# Editing a nanobody against a PqqD family protein

The target is a PqqD family protein from Eubacteriales, or possibly one domain of it: MEYRVNPNAVYVEVCDEYLLVAVGEARGRLPQLRKLSESGAFIWRELEKGLASESIICAVMQEYEVSCDEAQSGFAAFVSTLMKEGYITESE

Our starting binder is a 118-residue nanobody: QVKLEESGGGLVQAGGSLRLSCAASGSIFIFNIIGWFRQAPGKEREFVADIDWFFGDEYYADSVKGRFTIYRDNYKNTVYLQMNSLKPEDTAVYYCNARDRASRKEYWGQGTQVTVSS

The site combines a short target stretch, R34 to S37, with a helical surface that includes I43, V60, Y64 and the run from E70 to L82. The nanobody approaches with all three binding loops, CDR1 to CDR3, and we number its residues sequentially rather than by an antibody scheme.

Every structure and binding effect here is computed, and nothing is measured. Each round edits the best design so far, which we call the parent.

## Round 1: W53L+G56E

We begin in CDR2, where W53 makes a backbone hydrogen bond to target S37 and G56 has no lasting contact. The pair comes out ahead in the prediction and becomes the parent.

L53 keeps that bond, while E56 lies against target K35 and S37 and forms a salt bridge with the lysine. The new charge pair is a plausible reason, though the leucine may contribute too.

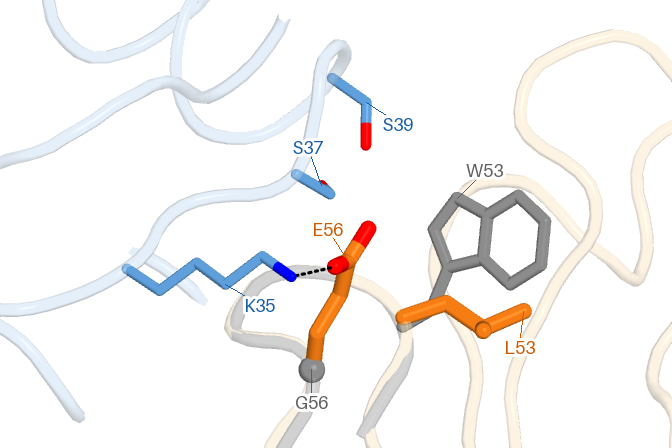
W53L+G56E near target K35, S37 and S39, with old side chains in gray, new ones in orange and target residues in blue. Only one of the repeated predictions is pictured each time, with dashes for its possible hydrogen bonds; the text follows the consensus of the predictions, so the two can differ.

## Round 2: R101T+A102V

In CDR3, R101 grazes target A77 and A102 rests on target S73. The prediction is essentially level, so the parent stays.

The pose shifts: V102 settles on target A76 and A77, T101 makes no regular contact, and CDR1 loses two hydrogen bonds. Gains and losses may simply cancel.

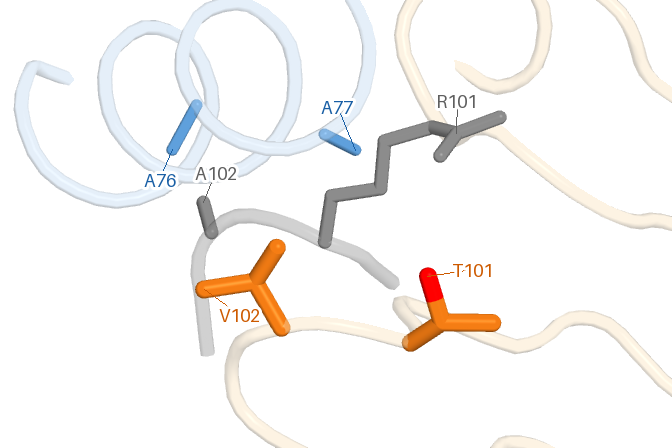
R101T+A102V by target A76 and A77, with the old binder overlaid on the new pose.

## Round 3: D100N

D100, hydrogen-bonded to target S73 at the start, has no consistent partner in this parent. Replacing it with asparagine is predicted to strengthen binding, and we carry the edit forward.

N100 hydrogen-bonds with S73, including its backbone. An amide can donate to a backbone carbonyl, which a charged aspartate cannot. CDR1 also rearranges, giving up some contacts while F29 gains target V60, Y64 and E70, so part of the benefit may be indirect.

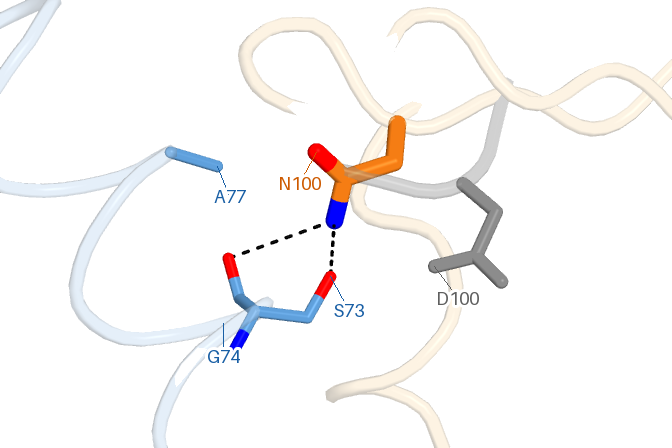
D100N beside target S73, G74 and A77, with the old binder superposed on the new pose.

## Round 4: F55W+E56D

Back in CDR2, F55 nestles among target R34, L36, F78, T81 and L82, and E56 pairs with target K35. This variant comes out far behind in the prediction.

W55 keeps those neighbors and adds target L20 and Y87, while D56 retains the salt bridge. The larger ring or shorter acid may fit awkwardly, but the contacts give no clear explanation.

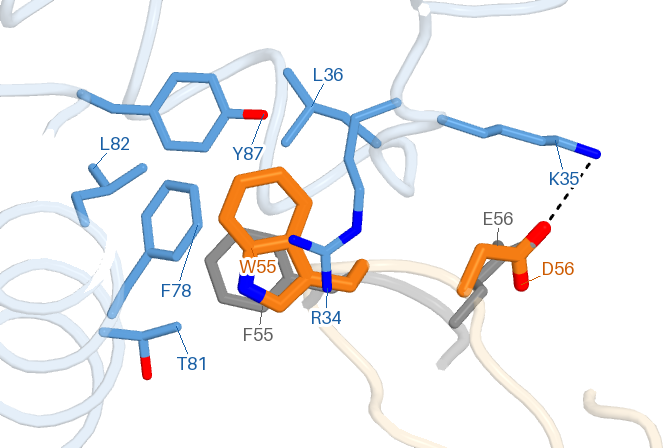
F55W+E56D among target R34, K35, L36, F78, T81, L82 and Y87.

## Round 5: F29L

F29, in CDR1, spans target V60, Y64, V66, E70 and G74, with a backbone hydrogen bond to the last. Leucine here is predicted to weaken binding sharply.

Of those partners, L29 keeps only Y64. It is still hydrophobic, but apparently lacks the reach and flat face needed to cover this patch.

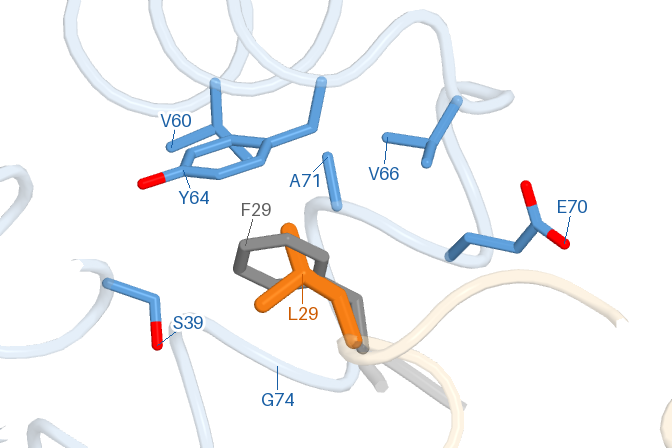
F29L with target S39, V60, Y64, V66, E70, A71 and G74.

## Round 6: D57E+S103F

D57, in CDR2, forms a salt bridge with target R34, and S103, in CDR3, just brushes target S73. In the prediction, the parent stays ahead of this pair.

E57 preserves the bridge, and F103 lies against target S73 and A76. The longer acid might cost more to hold in place, but the contacts alone do not explain the setback.

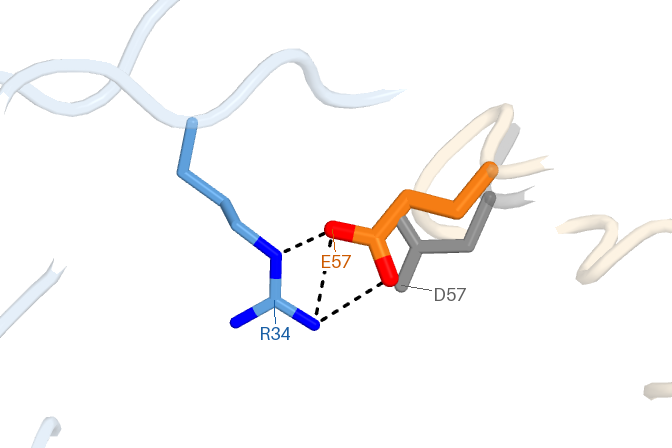
D57E beside target R34.

## Round 7: N32M+F54Y

N32, in CDR1, leans on target A77. F54, in CDR2, sits against target S39, G40, I43, G74 and F78, its backbone bonded to target S37. Predicted binding weakens greatly with these edits.

Both new residues keep the same partners, but F29 loses target E70 and G74. A hydroxyl may be unwelcome in the largely nonpolar space around position 54, although we cannot separate its effect from the methionine's.

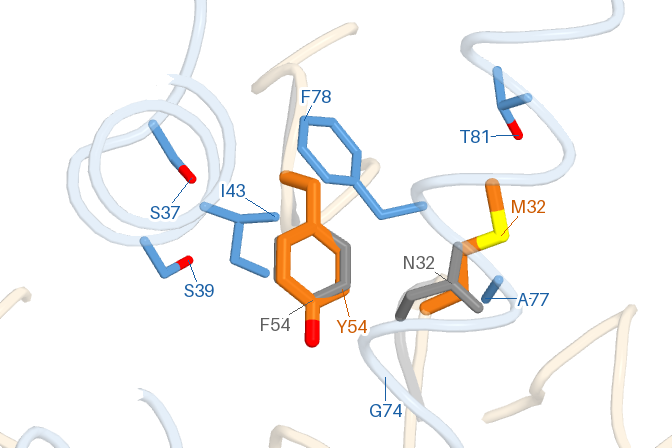
N32M+F54Y with target S37, S39, I43, G74, A77, F78 and T81.

## Round 8: I28F+D57Q

I28, in CDR1, makes glancing contact with target S39, while D57 holds target R34. The combination comes out behind in the prediction.

F28 sits more fully against S39, but neutral Q57 lets go of the target. Losing the salt bridge is a likely cost that the extra packing does not repay.

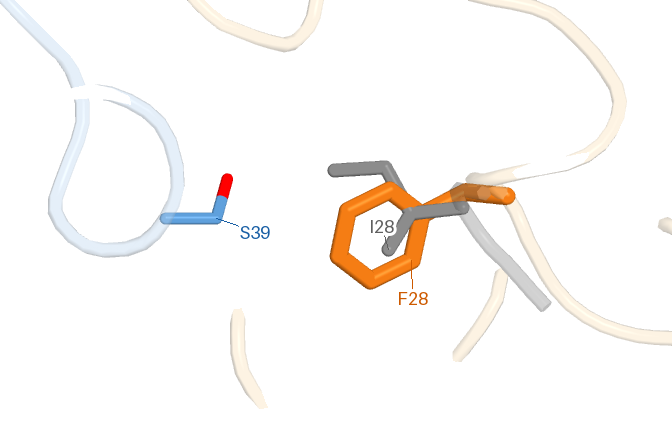
I28F next to target S39.

## Round 9: F55H

Now we change F55 alone, in its pocket of target R34, L36, F78, T81 and L82. The prediction puts histidine far behind.

H55 touches the same residues, so the likely difference is chemical. A smaller, polar ring is a poorer match for leucine and phenylalanine walls, and its nitrogens are costly to remove from water.

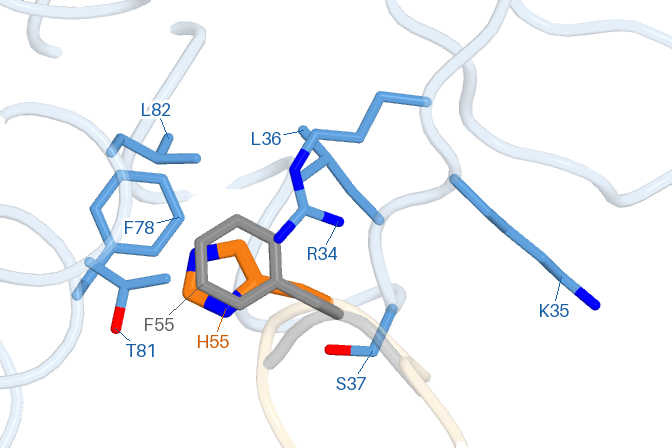
F55H amid target R34, K35, L36, S37, F78, T81 and L82.

## Round 10: F29L+S103A

F29 covers the target patch around V60 and Y64, and S103 skims target S73. Together, these edits are predicted to weaken binding substantially.

A103 remains marginal, and L29 again keeps only Y64. Since F29L alone has a similar effect, the missing ring probably accounts for this result.

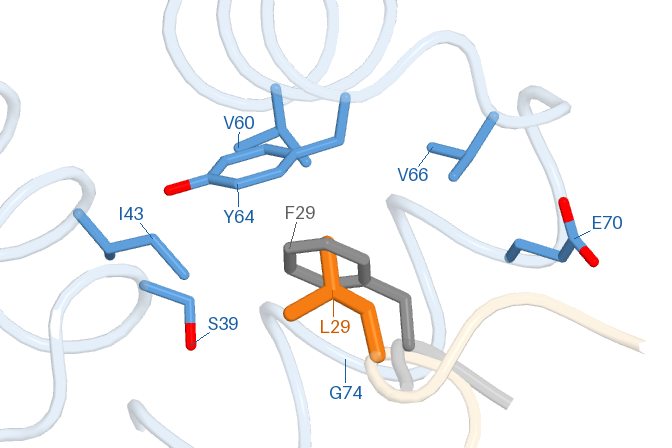
F29L with target S39, I43, V60, Y64, V66, E70 and G74.

## Round 11: D57E+A102V

D57 pairs with target R34, and A102 now rests on target A76 and A77. Enlarging both leaves the design far behind in the prediction.

E57 keeps its bridge, but neighboring E56 loses its own to target K35, and V102 retains only A77. Small increases in size may be enough to disturb how the loops sit.

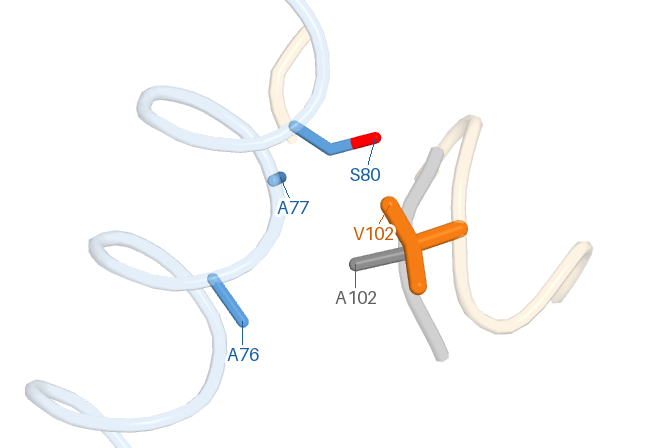
A102V near target A76, A77 and S80.

## Round 12: L53F+E56Q

L53 makes its backbone bond to target S37, and E56 bridges to target K35. Here the predicted binding is much weaker than the parent's.

F53 keeps the bond. Q56 touches target L36 and S37 and hydrogen-bonds to the L36 backbone, but the salt bridge is gone. This echoes round 1, suggesting that the acid, the smaller residue at 53, or both are useful.

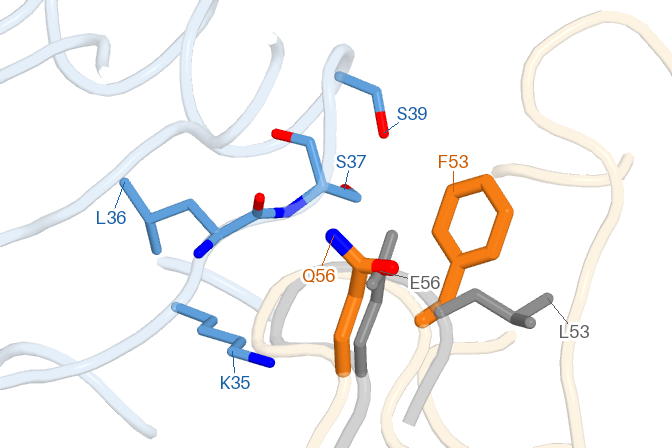
L53F+E56Q along target K35, L36, S37 and S39.

## Round 13: F29Y+F55W

F29 occupies the patch by target V60 and Y64, and F55 the pocket by target L36 and F78. Changing both rings is predicted to weaken binding severely.

Y29 only grazes Y64, while W55 reaches target L20 and Y87 but loses F78. Being aromatic seems insufficient, and either enlarged ring could be a misfit.

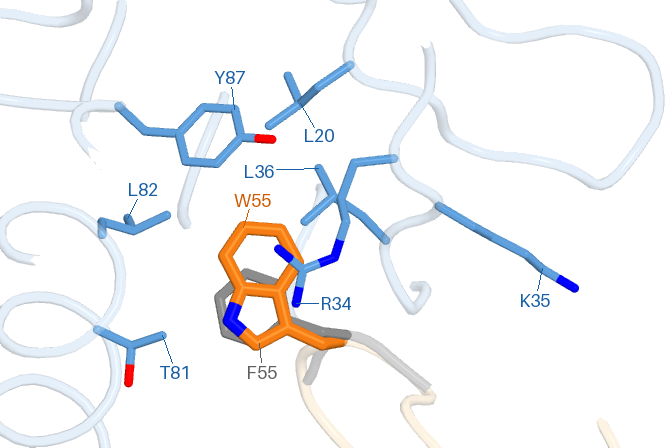
F55W with target L20, R34, K35, L36, T81, L82 and Y87.

## Round 14: F55Y+N100D

F55 fills its pocket beside target F78, and N100 hydrogen-bonds with target S73. This design comes out behind by a wide margin in the prediction.

Y55 keeps the pocket contacts and adds a hydrogen bond to the F78 backbone, while D100 loses its bonds to S73. Undoing round 3 probably hurts, so we cannot judge the tyrosine separately.

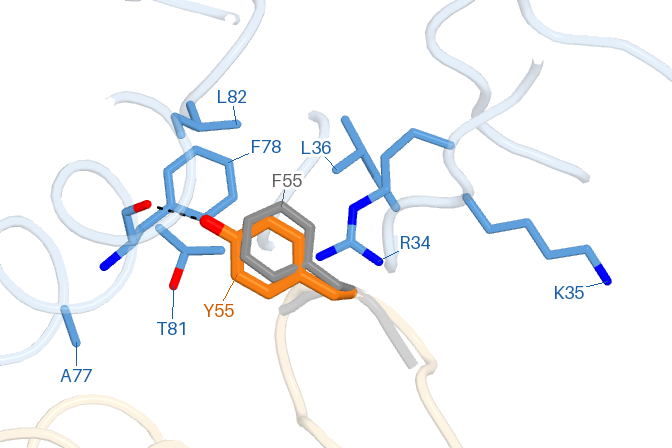
F55Y among target R34, K35, L36, A77, F78, T81 and L82.

## Round 15: I30G+R101T

I30, in CDR1, lies against target E70, and R101 lightly touches target T81. The edits are predicted to strengthen binding, giving us a new parent.

G30 and T101 make only faint contacts, and N100 keeps just its bond to the target S73 backbone. F29, however, trades target E70 for I43 and A71. Glycine may free the loop to seat that ring in more nonpolar surroundings, though neither edit is tested alone.

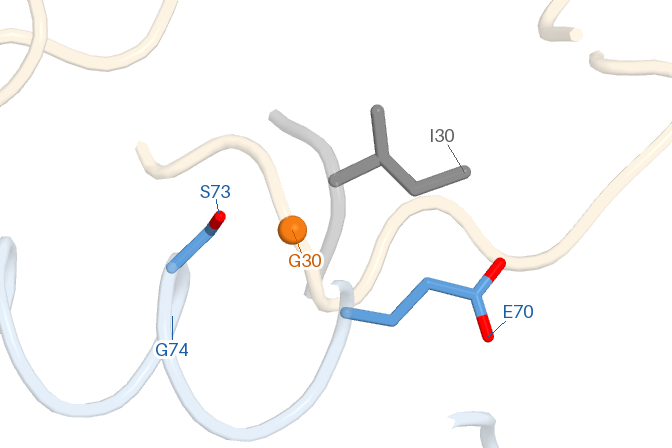
I30G near target E70, S73 and G74.

## Round 16: E58T

E58, in CDR2, has no sustained contact with the target. Threonine leaves predicted binding about unchanged, and we keep the parent.

T58 makes no regular contact either, as we might expect outside the interface.

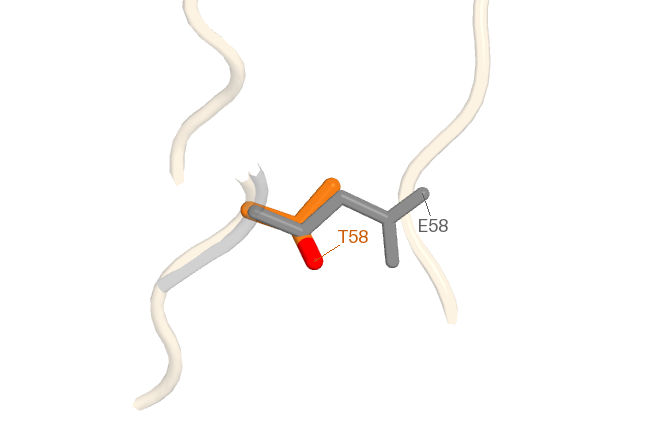
E58T, with no target residue close enough to draw.

## Round 17: D52G+A102V

D52, in CDR2, does not engage the target consistently, while A102 sits on target A76 and A77. The prediction places this pair far behind the parent.

G52 gains no partner, V102 loses A76, and F29 loses target A71. Valine may crowd the helix, or glycine may loosen CDR2, and this round cannot tell us which.

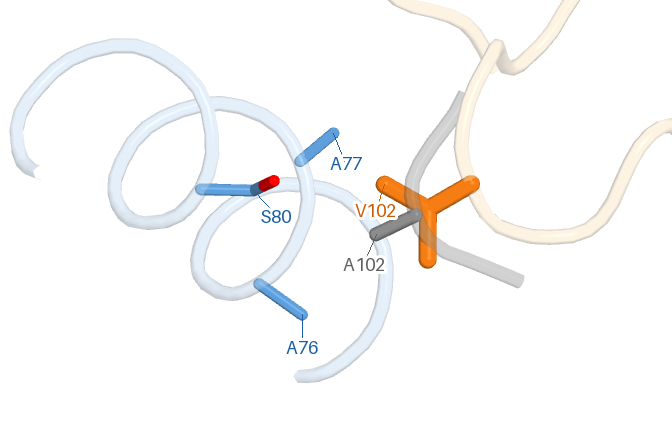
A102V beside target A76, A77 and S80.

## What this target wants from a binder

The best design comes from round 15 and carries I30G+W53L+G56E+D100N+R101T. It comes out far ahead of the start in the prediction, with a confidently modelled interface.

Its sequence is: QVKLEESGGGLVQAGGSLRLSCAASGSIFGFNIIGWFRQAPGKEREFVADIDLFFEDEYYADSVKGRFTIYRDNYKNTVYLQMNSLKPEDTAVYYCNARNTASRKEYWGQGTQVTVSS

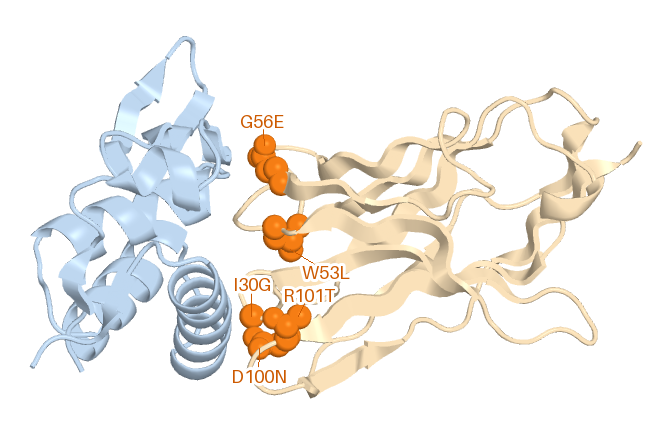
The final complex, with the target in pale blue, the binder in pale orange and side chains that differ from the start as orange spheres.

The predictions favor three binder phenylalanines: F29 against target I43, V60, Y64, A71 and G74; F54 between target I43 and F78; and F55 in the pocket by target L36, F78 and L82. Single edits support F29 and F55, while the case for F54 rests on its contacts and one paired edit.

Around these rings, the predictions favor binder E56 and D57 facing target K35 and R34, backbone bonds from binder positions 53 and 54 to target S37, and an amide at binder position 100 for the target S73 backbone. The binder's small G30 and T101 help as a pair, and its A102 appears sufficient against target A76 and A77.

What they discourage is resizing the three rings or making them polar, and neutralizing or resizing the two acids, although most of that evidence comes from paired edits. On this modelled surface, the fit and chemistry of a side chain seem to matter more than how many neighbors it touches.